# A minibinder against the Brassica kinase BSK

The target is the serine/threonine-protein kinase BSK from Brassica, possibly just one domain of it.

Target sequence: MNLCRRKNKSTDSFEEWMEEVKDIQEVRKHGDQAFLEQDFETAIHCYSQFIDSRRTVYPSVYARRSLCYLFCNQPDRALYDGMIAQEVFPDWPTAFYLQSVALYIQIKYDHLILLIL

Starting binder sequence: MPKIIGSKEATRMVKALYIYHKKGESPKMSKELAERFFKTPNKTPEDIKERIKILYELAKEFAKEAEKELKKEEQ

In silico complex, binder last:
């Protein structure tokens, strides 16, 4: 008989779900370590994996990815993440300042954006 | 590698946000400016322009706070 090749969705799904939760927590931990080491490209990849795998919006993860995007000279993406963090946590000054700094960089870079808007 | 060209000020603001975030802290900000932003709709081009103006003023205020925070870290 083959090893327990079970298609029991209730048991296998729960075990698989728990392993996925553990794996995603390790991805977040890896991203946090990269963030502290100022390896912002690695942190972005880890945080993106975390965000794509979770249904719940974690404003702290979006805020960290936004900040990583600023360090990587991608202020348009930083703005988006800051907006998401602020929508979820409206009274959080960090989310406002992420958006503010992202726009400040974009406006100084392209004065035409200000005129068009 | 890419740096924000011609904006030493913005680079220092980004560094200050990093320091705040590492400490689990949040910079103080004007409640009035935050509420003004929340009350500004996001529907028309004029609405978006007003929101951008508010965020730009917040960035200019934060530039001063960023310098204070960076100097504390240098001590």
């Amino acid at each position: 008989m083959n090893l327990c090749r079970r298609k029991n969705k209730s048991t296998d799904s729960f075990e698989e779900w728990m392993e996925e939760v553990k794996d995603i927590q390790e991805v977040r931990k890896h991203g946090d370590q990269a963030f502290l080491e100022q390896d912002f490209e690695t942190a972005i990849h880890c945080y993106s994996q975390f965000i794509d795998s979770r249904r719940t919006v974690y404003p702290s993860v979006y805020a960290r990815r936004s900040l990583c995007y600023l360090f990587c000279n991608q202020p348009d993406r930083a703005l988006y993440d800051g907006m998401i963090a602020q929508e979820v946590f409206p009274d959080w000054p960090t989310a406002f300042y992420l958006q503010s700094v992202a726009l400040y960089i974009q406006i100084k870079y392209d004065h035409l954006i200000l005129l068009i808007l | 590698m890419p740096k924000i060209i011609g904006s030493k000020e913005a680079t220092r603001m980004v560094k200050a946000l990093y320091i705040y975030h590492k400490k689990g802290e949040s910079p103080k900000m004007s409640k009035e400016l935050a509420e003004r932003f929340f009350k500004t709709p996001n529907k028309t081009p004029e609405d978006i322009k007003e929101r951008i103006k508010i965020l730009y003023e917040l960035a200019k205020e934060f530039a001063k706070e960023a310098e204070k925070e960076l100097k504390k870290e240098e001590q």

Every structure and every effect on binding described here comes from computation, not from experiment.

## Helices 1 and 3 and the loops beside them

The first mutant, K3L/L17F, is made from the starting binder, our initial template. Binder Lys3 only grazes target Asn73, while Leu17 in helix 1 rests against target Tyr97, Leu98 and Val101. In predicted binding, the template has a large advantage over the mutant.

Leu3 reaches target Phe71, and Phe17 keeps the leucine's partners while adding Leu67 and Thr94. However, binder Met13 loses target Val101. The ring may crowd its neighbour, although either substitution could be responsible. Notice that extra contacts need not make a better design.

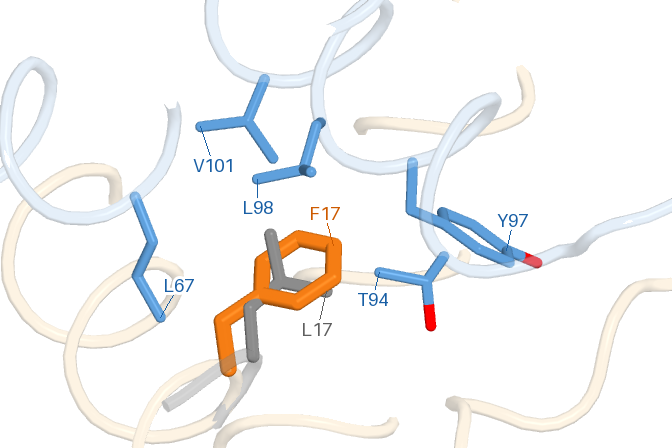
L17F among target Leu67, Thr94, Tyr97, Leu98 and Val101, with the old side chain gray, the new one orange and target residues blue. Only one of the repeated predictions is pictured each time, with dashes for its possible hydrogen bonds; the discussion ignores those that don't recur across predictions.

I48Y/F62V changes helix 3, where binder Ile48 has no lasting contact with the target and Phe62 lies against target Tyr97 and Val101. After these substitutions, the binder is predicted to show a large loss in affinity.

Tyr48 also stays clear of the target, and Val62 keeps Tyr97 but no longer reaches Val101. Elsewhere, binder Ile52 gains target Leu103 and binder Phe38 loses target Pro90. Valine plausibly covers this hydrophobic patch less well than phenylalanine, though Tyr48 may contribute to the loss.

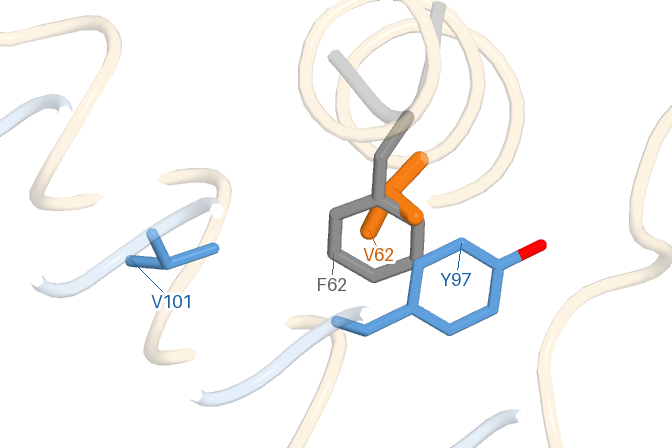
F62V beside target Tyr97 and Val101.

E25F/K60M replaces two charged binder residues: Glu25, in the loop after helix 1, brushes target Thr94, and Lys60 in helix 3 brushes target Tyr104. The pair is expected to weaken binding greatly.

Neither new side chain finds a steady partner. The binder shifts on the target, and its Ser26 comes away from target Pro93. The added hydrophobic groups apparently have nothing to bury themselves against, but the contacts do not explain the shift.

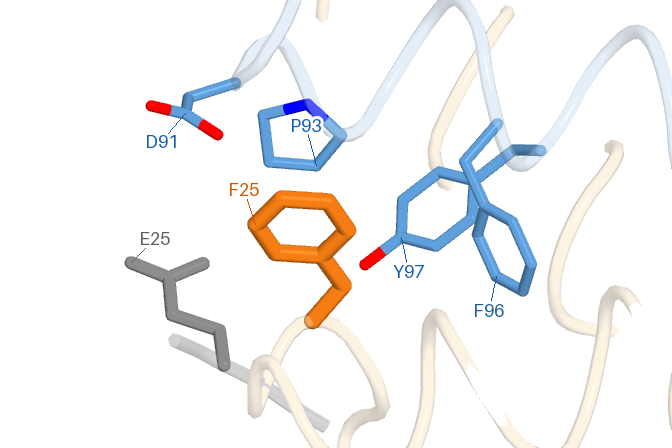
E25F near target Asp91, Pro93, Phe96 and Tyr97, with the old binder laid onto the new pose.

In I4M/A34E, binder Ile4 of the N-terminal loop starts out against target Ile105, while Ala34 in helix 2 has no regular partner. Mutant versus template is a tie in predicted binding.

Neither Met4 nor Glu34 settles on the target, although binder Lys60 now leans on target Tyr104. The Ile4 contact seems dispensable here, or its loss is offset. The template stays.

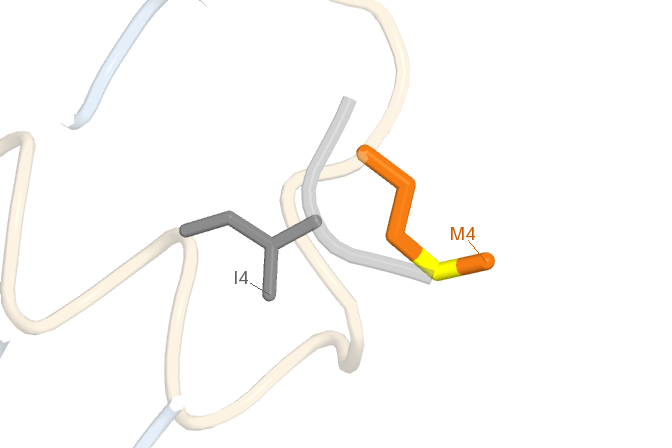
I4M, with the old binder laid onto the new pose and no target residue close enough to draw.

## Beside target Arg64 and Asp91

Next is H21Q/I48K. Binder His21, in helix 1, sits against target Phe35 and Arg64 and hydrogen-bonds to the arginine; Ile48 has no stable target contact. With this pair, the binder is predicted to gain affinity over the template.

Gln21 hydrogen-bonds to the backbone of target Ala63, makes a backbone hydrogen bond with Arg64, and nestles against both, along with Leu67 and Thr94. Binder Ser26 loses target Pro93. A slender, flexible amide may suit this partly polar site better than a rigid ring. Lys48 stays off the target but could help indirectly, so neither substitution earns sole credit. Both are carried into the new template.

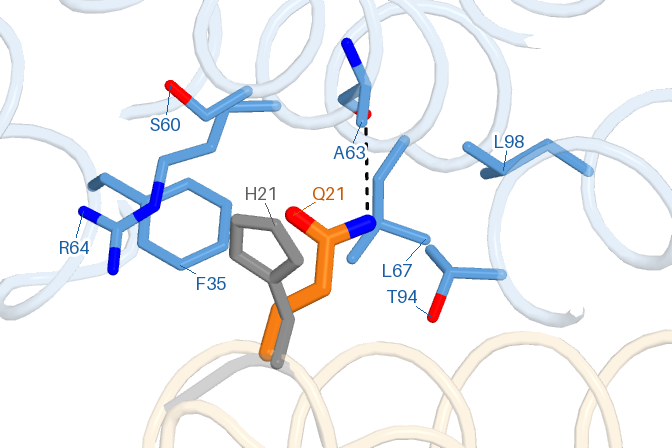
H21Q among target Phe35, Ala63, Arg64, Leu67 and Thr94.

F38K/P45L alters binder Phe38 in helix 2, which covers target Pro90 and Phe96, and Pro45 in helix 3, which has no steady partner. It is expected to leave binding about as it is.

Lys38 gives up the ring's packing and forms a salt bridge with target Asp91, while Leu45 remains away from the target. This could be an even trade of hydrophobic contact for charge pairing, though an effect of Leu45 could be hidden in it. Neither substitution is kept.

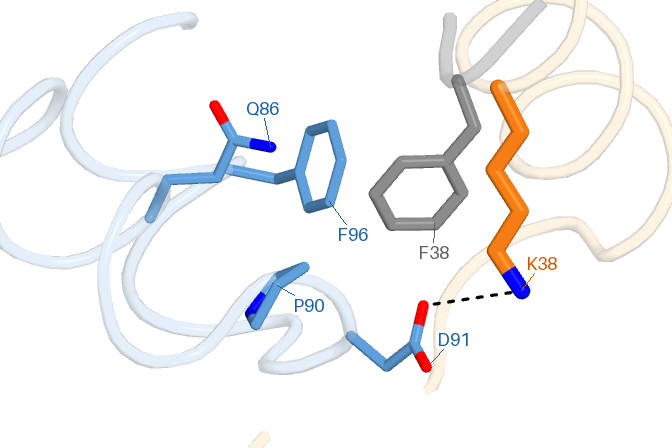
F38K near target Gln86, Pro90, Asp91 and Phe96.

## The N-terminal end and the Tyr97 face

S7T/M13L involves binder Ser7, a loop residue skimming target Tyr104 and Lys108, and Met13 in helix 1, which spans target Val101 and Tyr104. The comparison of predicted binding goes to the template.

Thr7 makes no lasting contact, Leu13 holds only Val101, and binder Leu55 loses target Gln99. Methionine's longer, unbranched chain may be what lets it reach the tyrosine too, although Thr7 is not cleared of blame.

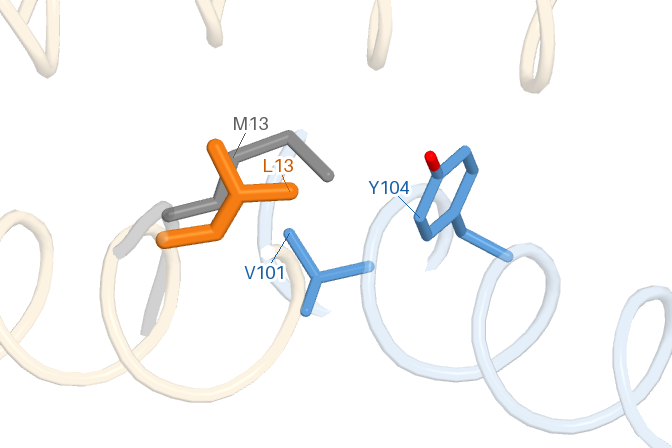
M13L beside target Val101 and Tyr104.

In P2V/A10M, binder Pro2 begins against target Phe40, and Ala10 in helix 1 against target Tyr104 and Ile105. After the change, affinity is predicted to fall far below the template's.

Val2 lets go of Phe40, while Met10 has the same partners as the alanine. Where a methyl group already touches the target, a long side chain may have too little room. Losing the proline's contact and rigidity could also matter.

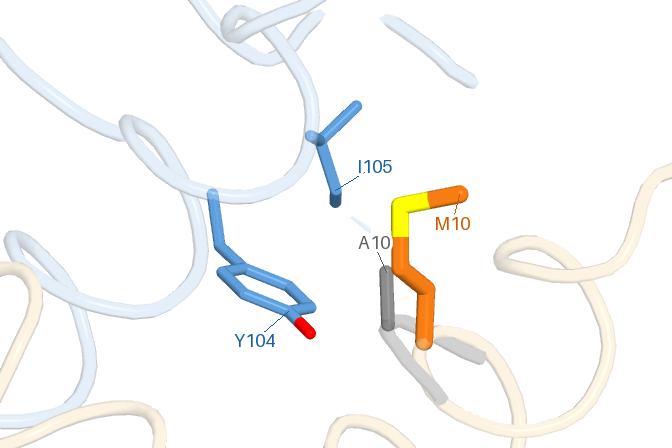
A10M against target Tyr104 and Ile105.

I4E/P27E puts glutamate at two binder loop positions. In this template, Ile4 touches target Phe71 and Pro27 touches target Tyr97. The substitutions are expected to weaken binding.

Glu4 leaves the target, and binder Ile5 moves onto target Leu70 and Phe71. Glu27 keeps Tyr97 and both touches and hydrogen-bonds to target Thr94, but binder Ser26 loses its own hydrogen bonds to that threonine. Binder Gln21 also stops packing against target Ala63. The new bond appears to displace existing ones, and the loop may miss the stiffness of proline.

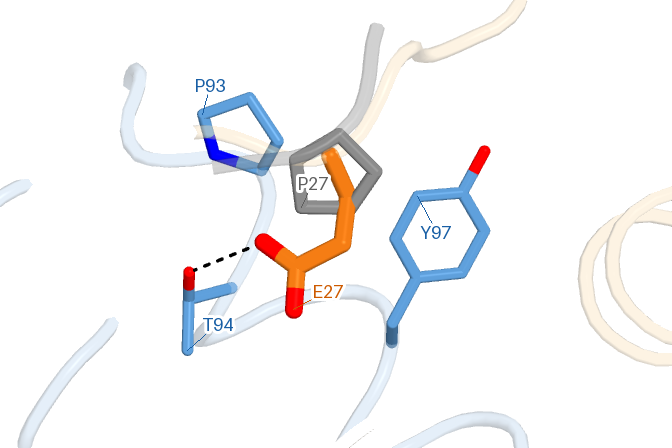
P27E near target Pro93, Thr94 and Tyr97.

I5L/L58F changes binder Ile5, which touches target Asn73 and makes a backbone hydrogen bond with it, and Leu58 in helix 3, which lies on target Phe96 and Tyr97. Set against the mutant, the template has the advantage in predicted binding.

Leu5 touches Asn73 and Ile105 but lacks the hydrogen bond. Phe58 keeps the same aromatic partners, while binder Met29 loses target Tyr97 and binder Ser26 regains target Pro93. The larger ring may compete with Met29 for space, but this mutant cannot separate the two substitutions.

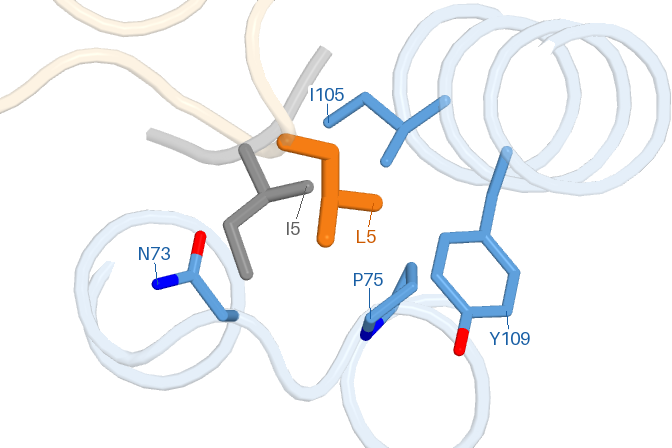
I5L near target Asn73, Pro75, Ile105 and Tyr109.

## Around target Thr94, Phe96 and Ser100

In E25S/F37M, binder Glu25 is just within reach of target Thr94, and Phe37 in helix 2 rests on target Phe96. The binder is predicted to lose affinity after this change.

Ser25 still brushes Thr94, Met37 still meets Phe96, and binder Leu58 adds target Ser100, so the contacts offer little explanation. Ring-against-ring packing may be worth more than methionine supplies. Alternatively, Glu25 may matter, since both mutants that replace it fare worse.

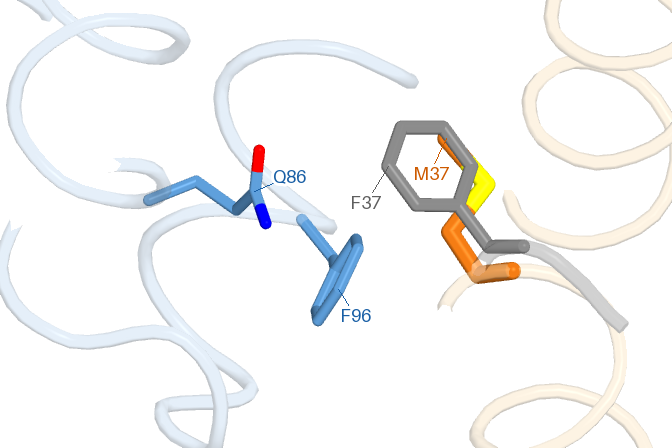
F37M beside target Gln86 and Phe96.

Q21W/F62Y replaces binder Gln21, with its hydrogen bonds to target Ala63 and Arg64 and its packing against Leu67 and Thr94, and Phe62, which covers target Tyr97 and Val101. It is expected to weaken binding.

Trp21 spreads over target Ser60, Ala63, Arg64, Trp92 and Thr94 without those hydrogen bonds, and Tyr62 retains its predecessor's partners. Binder Ser26 gains target Pro93, but along helix 1, Ala10, Leu17 and Lys22 lose target Tyr104, Val101 and Leu36, respectively. That pattern suggests added bulk is unseating the helix.

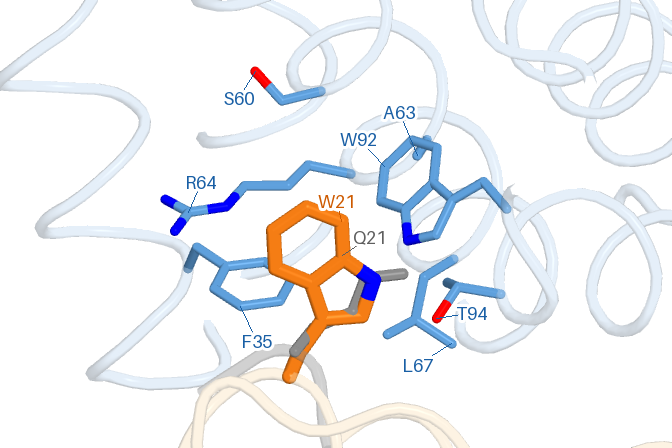
Q21W among target Ser60, Ala63, Arg64, Trp92 and Thr94.

With K28Y/A59N, the residues replaced are binder Lys28, a loop residue whose backbone hydrogen-bonds to target Tyr97, and Ala59 in helix 3, tucked against target Ser100 and Tyr104. Predicted binding favors the template over the mutant.

Tyr28 preserves the backbone bond. Asn59 keeps the alanine's partners and hydrogen-bonds to Ser100, including its backbone, and binder Ile4 picks up target Ile105. Yet binder Leu55 loses its backbone bond to Ser100, and binder Leu17 loses target Val101. The new polar contacts may come at the price of close helix packing.

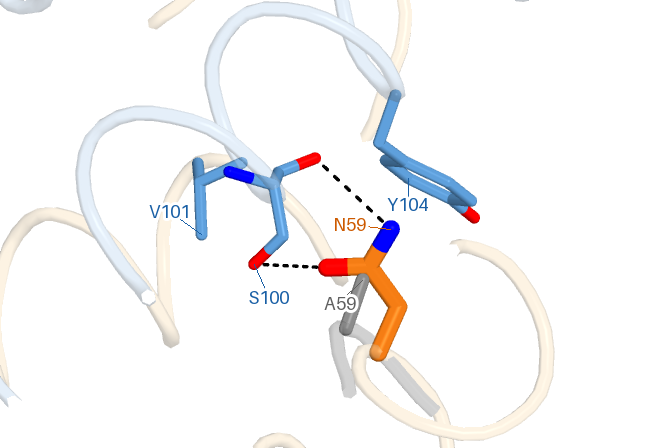
A59N beside target Ser100, Val101 and Tyr104.

Q21W/A59T again changes binder Gln21, bonded to target Ala63 and Arg64, this time together with Ala59, which faces target Ser100 and Tyr104. Following these substitutions, a large drop in affinity is predicted.

Trp21 now touches only target Phe35 and Arg64. Thr59 hydrogen-bonds to the backbone of Ser100 but packs only against Tyr104. Binder Leu17 loses target Val101, and binder Ser26 loses its bond to the backbone of target Thr94. Both replacements for Ala59 are larger than alanine, so a tight space is a reasonable inference, though neither is tested alone.

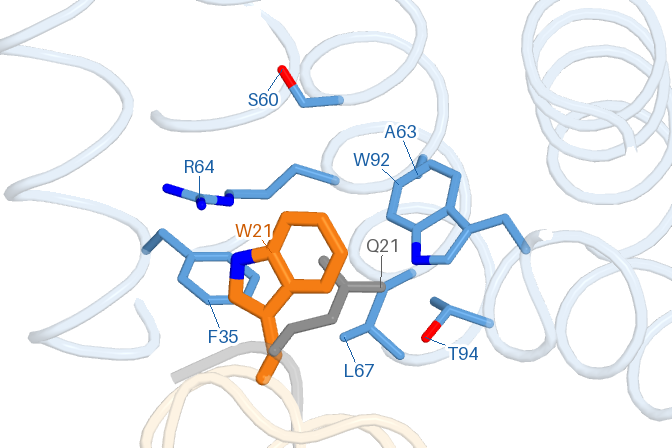
Q21W near target Phe35, Ala63, Arg64, Leu67 and Thr94.

M29A/F62Y alters binder Met29, a loop residue stretched across target Pro93, Phe96 and Tyr97, and Phe62, which lies on Tyr97 and Val101. This combination is expected to weaken binding sharply.

Ala29 falls short of Phe96, which binder Ala34 now touches, and Tyr62 holds only Tyr97. Binder Leu17 loses target Val101, and Gln21 loses its packing against target Ala63. Shortening the methionine probably leaves a gap. The tyrosine may also fit poorly: both mutants containing it disturb Leu17, although other mutants do so too.

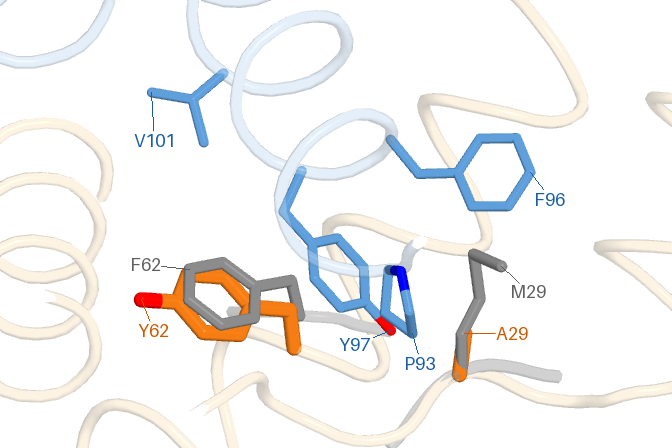
M29A and F62Y near target Pro93, Phe96, Tyr97 and Val101.

I4Q/Q21Y changes binder Ile4, which touches target Phe71, and Gln21, held by target Ala63, Arg64, Leu67 and Thr94. In predicted binding, the advantage lies with the template.

Gln4 leaves the target, and binder Ile5 again moves onto target Leu70 and Phe71. Tyr21 adds target Trp92 and swaps the glutamine's hydrogen bonds for one to the backbone of target Ser60. Binder Ser26 gains target Pro93 but loses its bond to the Thr94 backbone, and binder Ala10 loses target Tyr104. Each ring seen at position 21 belongs to a design that trails the glutamine template, which suggests the site prefers something slimmer.

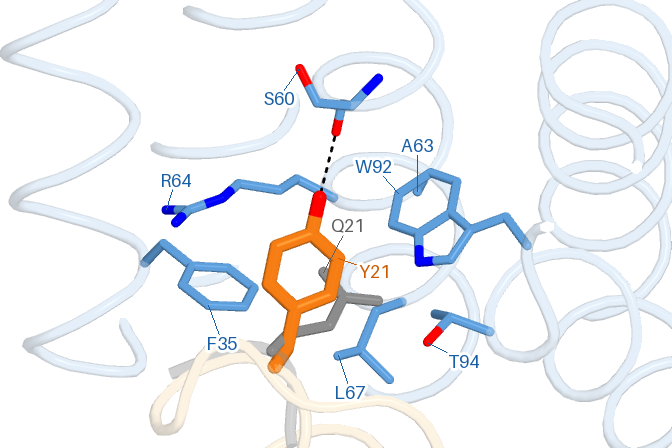
Q21Y among target Ser60, Ala63, Arg64, Leu67, Trp92 and Thr94.

## The N-terminal loop and the Asp91 edge

In K3R/I5M, binder Lys3 grazes target Phe71 and Asn73, and Ile5 touches Asn73 and makes a backbone hydrogen bond with it. The mutant is predicted to match the template in affinity.

Arg3 only skims Asn73. Met5 keeps the backbone bond and extends to target Pro75, Ile105 and Tyr109, while binder Ala10 loses target Tyr104. This loop seems able to exchange contacts with little net effect, and the template is unchanged.

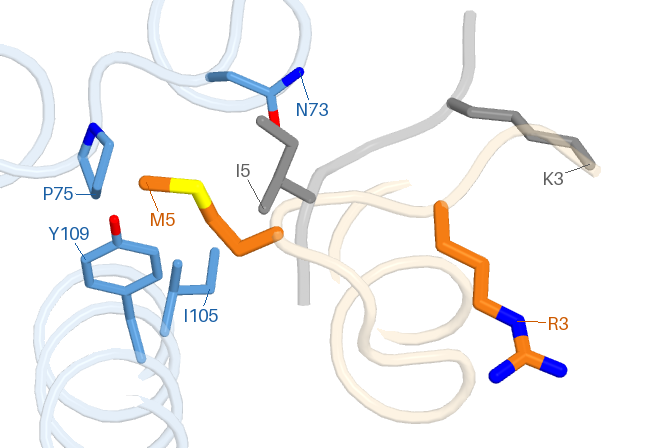
I5M and K3R near target Asn73, Pro75, Ile105 and Tyr109.

K15E/F38K replaces binder Lys15 in helix 1, which scarcely reaches target Phe71, and Phe38, which covers target Pro90 and Phe96. The pair is expected to improve binding.

Glu15 has no steady target contact. Lys38 forms the salt bridge with target Asp91 and this time also lies against Pro90. Binder Ser26 and Pro27 gain target Pro93, and Ala34 gains Phe96, although Ser26 loses its bond to the backbone of target Thr94. Lysine seems well suited here, offering hydrocarbon to the proline and charge to the aspartate. Since F38K only tied when paired with P45L, the gain belongs to the combination. Both substitutions enter the template.

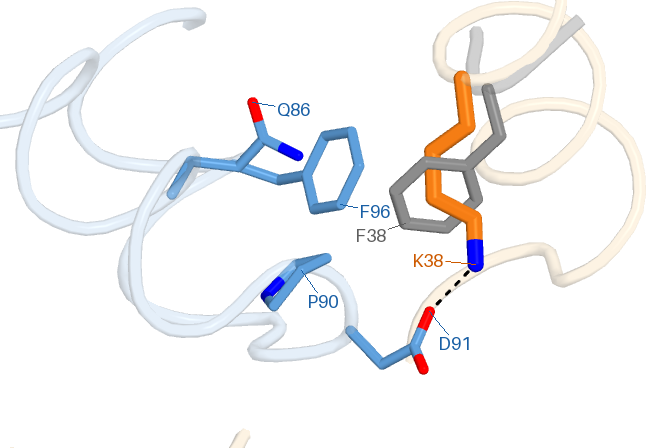
F38K beside target Gln86, Pro90, Asp91 and Phe96.

I5L/E35D changes binder Ile5, now against target Ile105, and Glu35 in helix 2, whose negative charge sits close to that of target Asp91. Mutant and template are level in predicted binding.

Leu5 only brushes target Asn73 and Tyr109, and the shorter Asp35 has no steady target contact. Relief of repulsion may balance lost packing, or both may matter little. The tie also hints that L58F was the costlier half of I5L/L58F, although the template has changed since then. Neither substitution is kept.

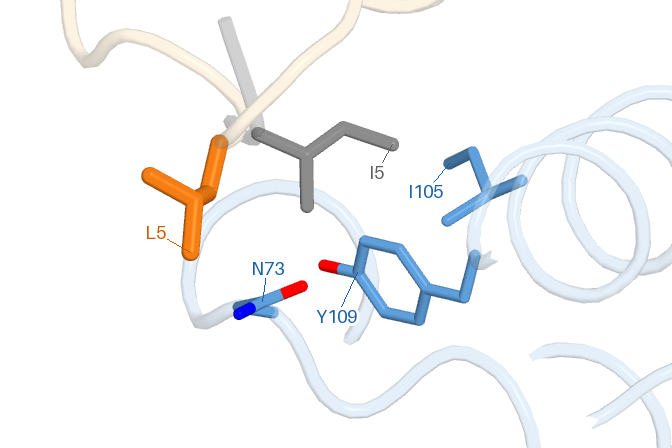
I5L near target Asn73, Ile105 and Tyr109.

## The whole interface

The best design carries K15E/H21Q/F38K/I48K. It is predicted to bind far better than the starting binder, and its interface is modelled with confidence.

Final binder sequence: MPKIIGSKEATRMVEALYIYQKKGESPKMSKELAERFKKTPNKTPEDKKERIKILYELAKEFAKEAEKELKKEEQ

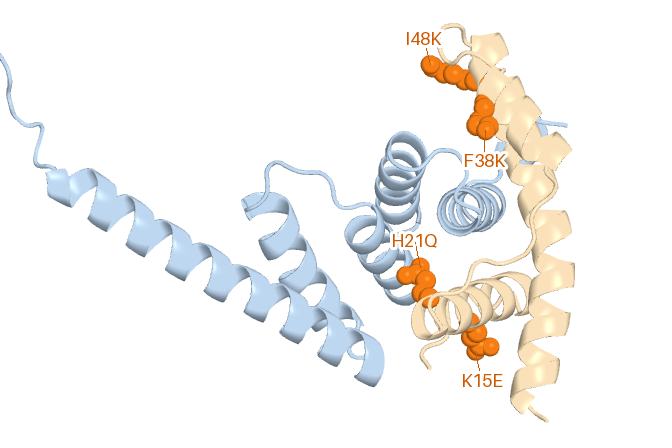
The final complex, with the target pale blue, the binder pale orange and the side chains that differ from the start as orange spheres.

Because all substitutions come in pairs, preferences at single positions remain inferences. The predictions favor a binder that closely covers the target's hydrophobic face of Phe96, Tyr97, Leu98, Val101, Tyr104 and Ile105. On the binder, that means methionine at 13 and 29, leucine at 17 and 58, phenylalanine at 37 and 62, and small alanines at 10 and 59. Binder Val14, Tyr18, Leu55 and Tyr56 also line the interface, with Tyr18 hydrogen-bonding to the backbone of target Phe35 and Leu36, but none of these is tested.

At the edges, the predictions favor a slim glutamine at binder position 21, bonded to the backbone of target Ala63, and a lysine at 38, paired with target Asp91. These come with Lys48 and Glu15, whose roles the contacts do not explain. Binder positions 3 to 5 tolerate some changes, though mutants with a polar residue at 4 fare worse.

The predictions argue against enlarging binder residues that already fit, shortening those that span several target residues, placing a ring at 21, or adding hydrophobic groups that find no partner. Above all, they favor preserving the existing packing, since a new contact or hydrogen bond often arrives with the loss of a neighbouring one.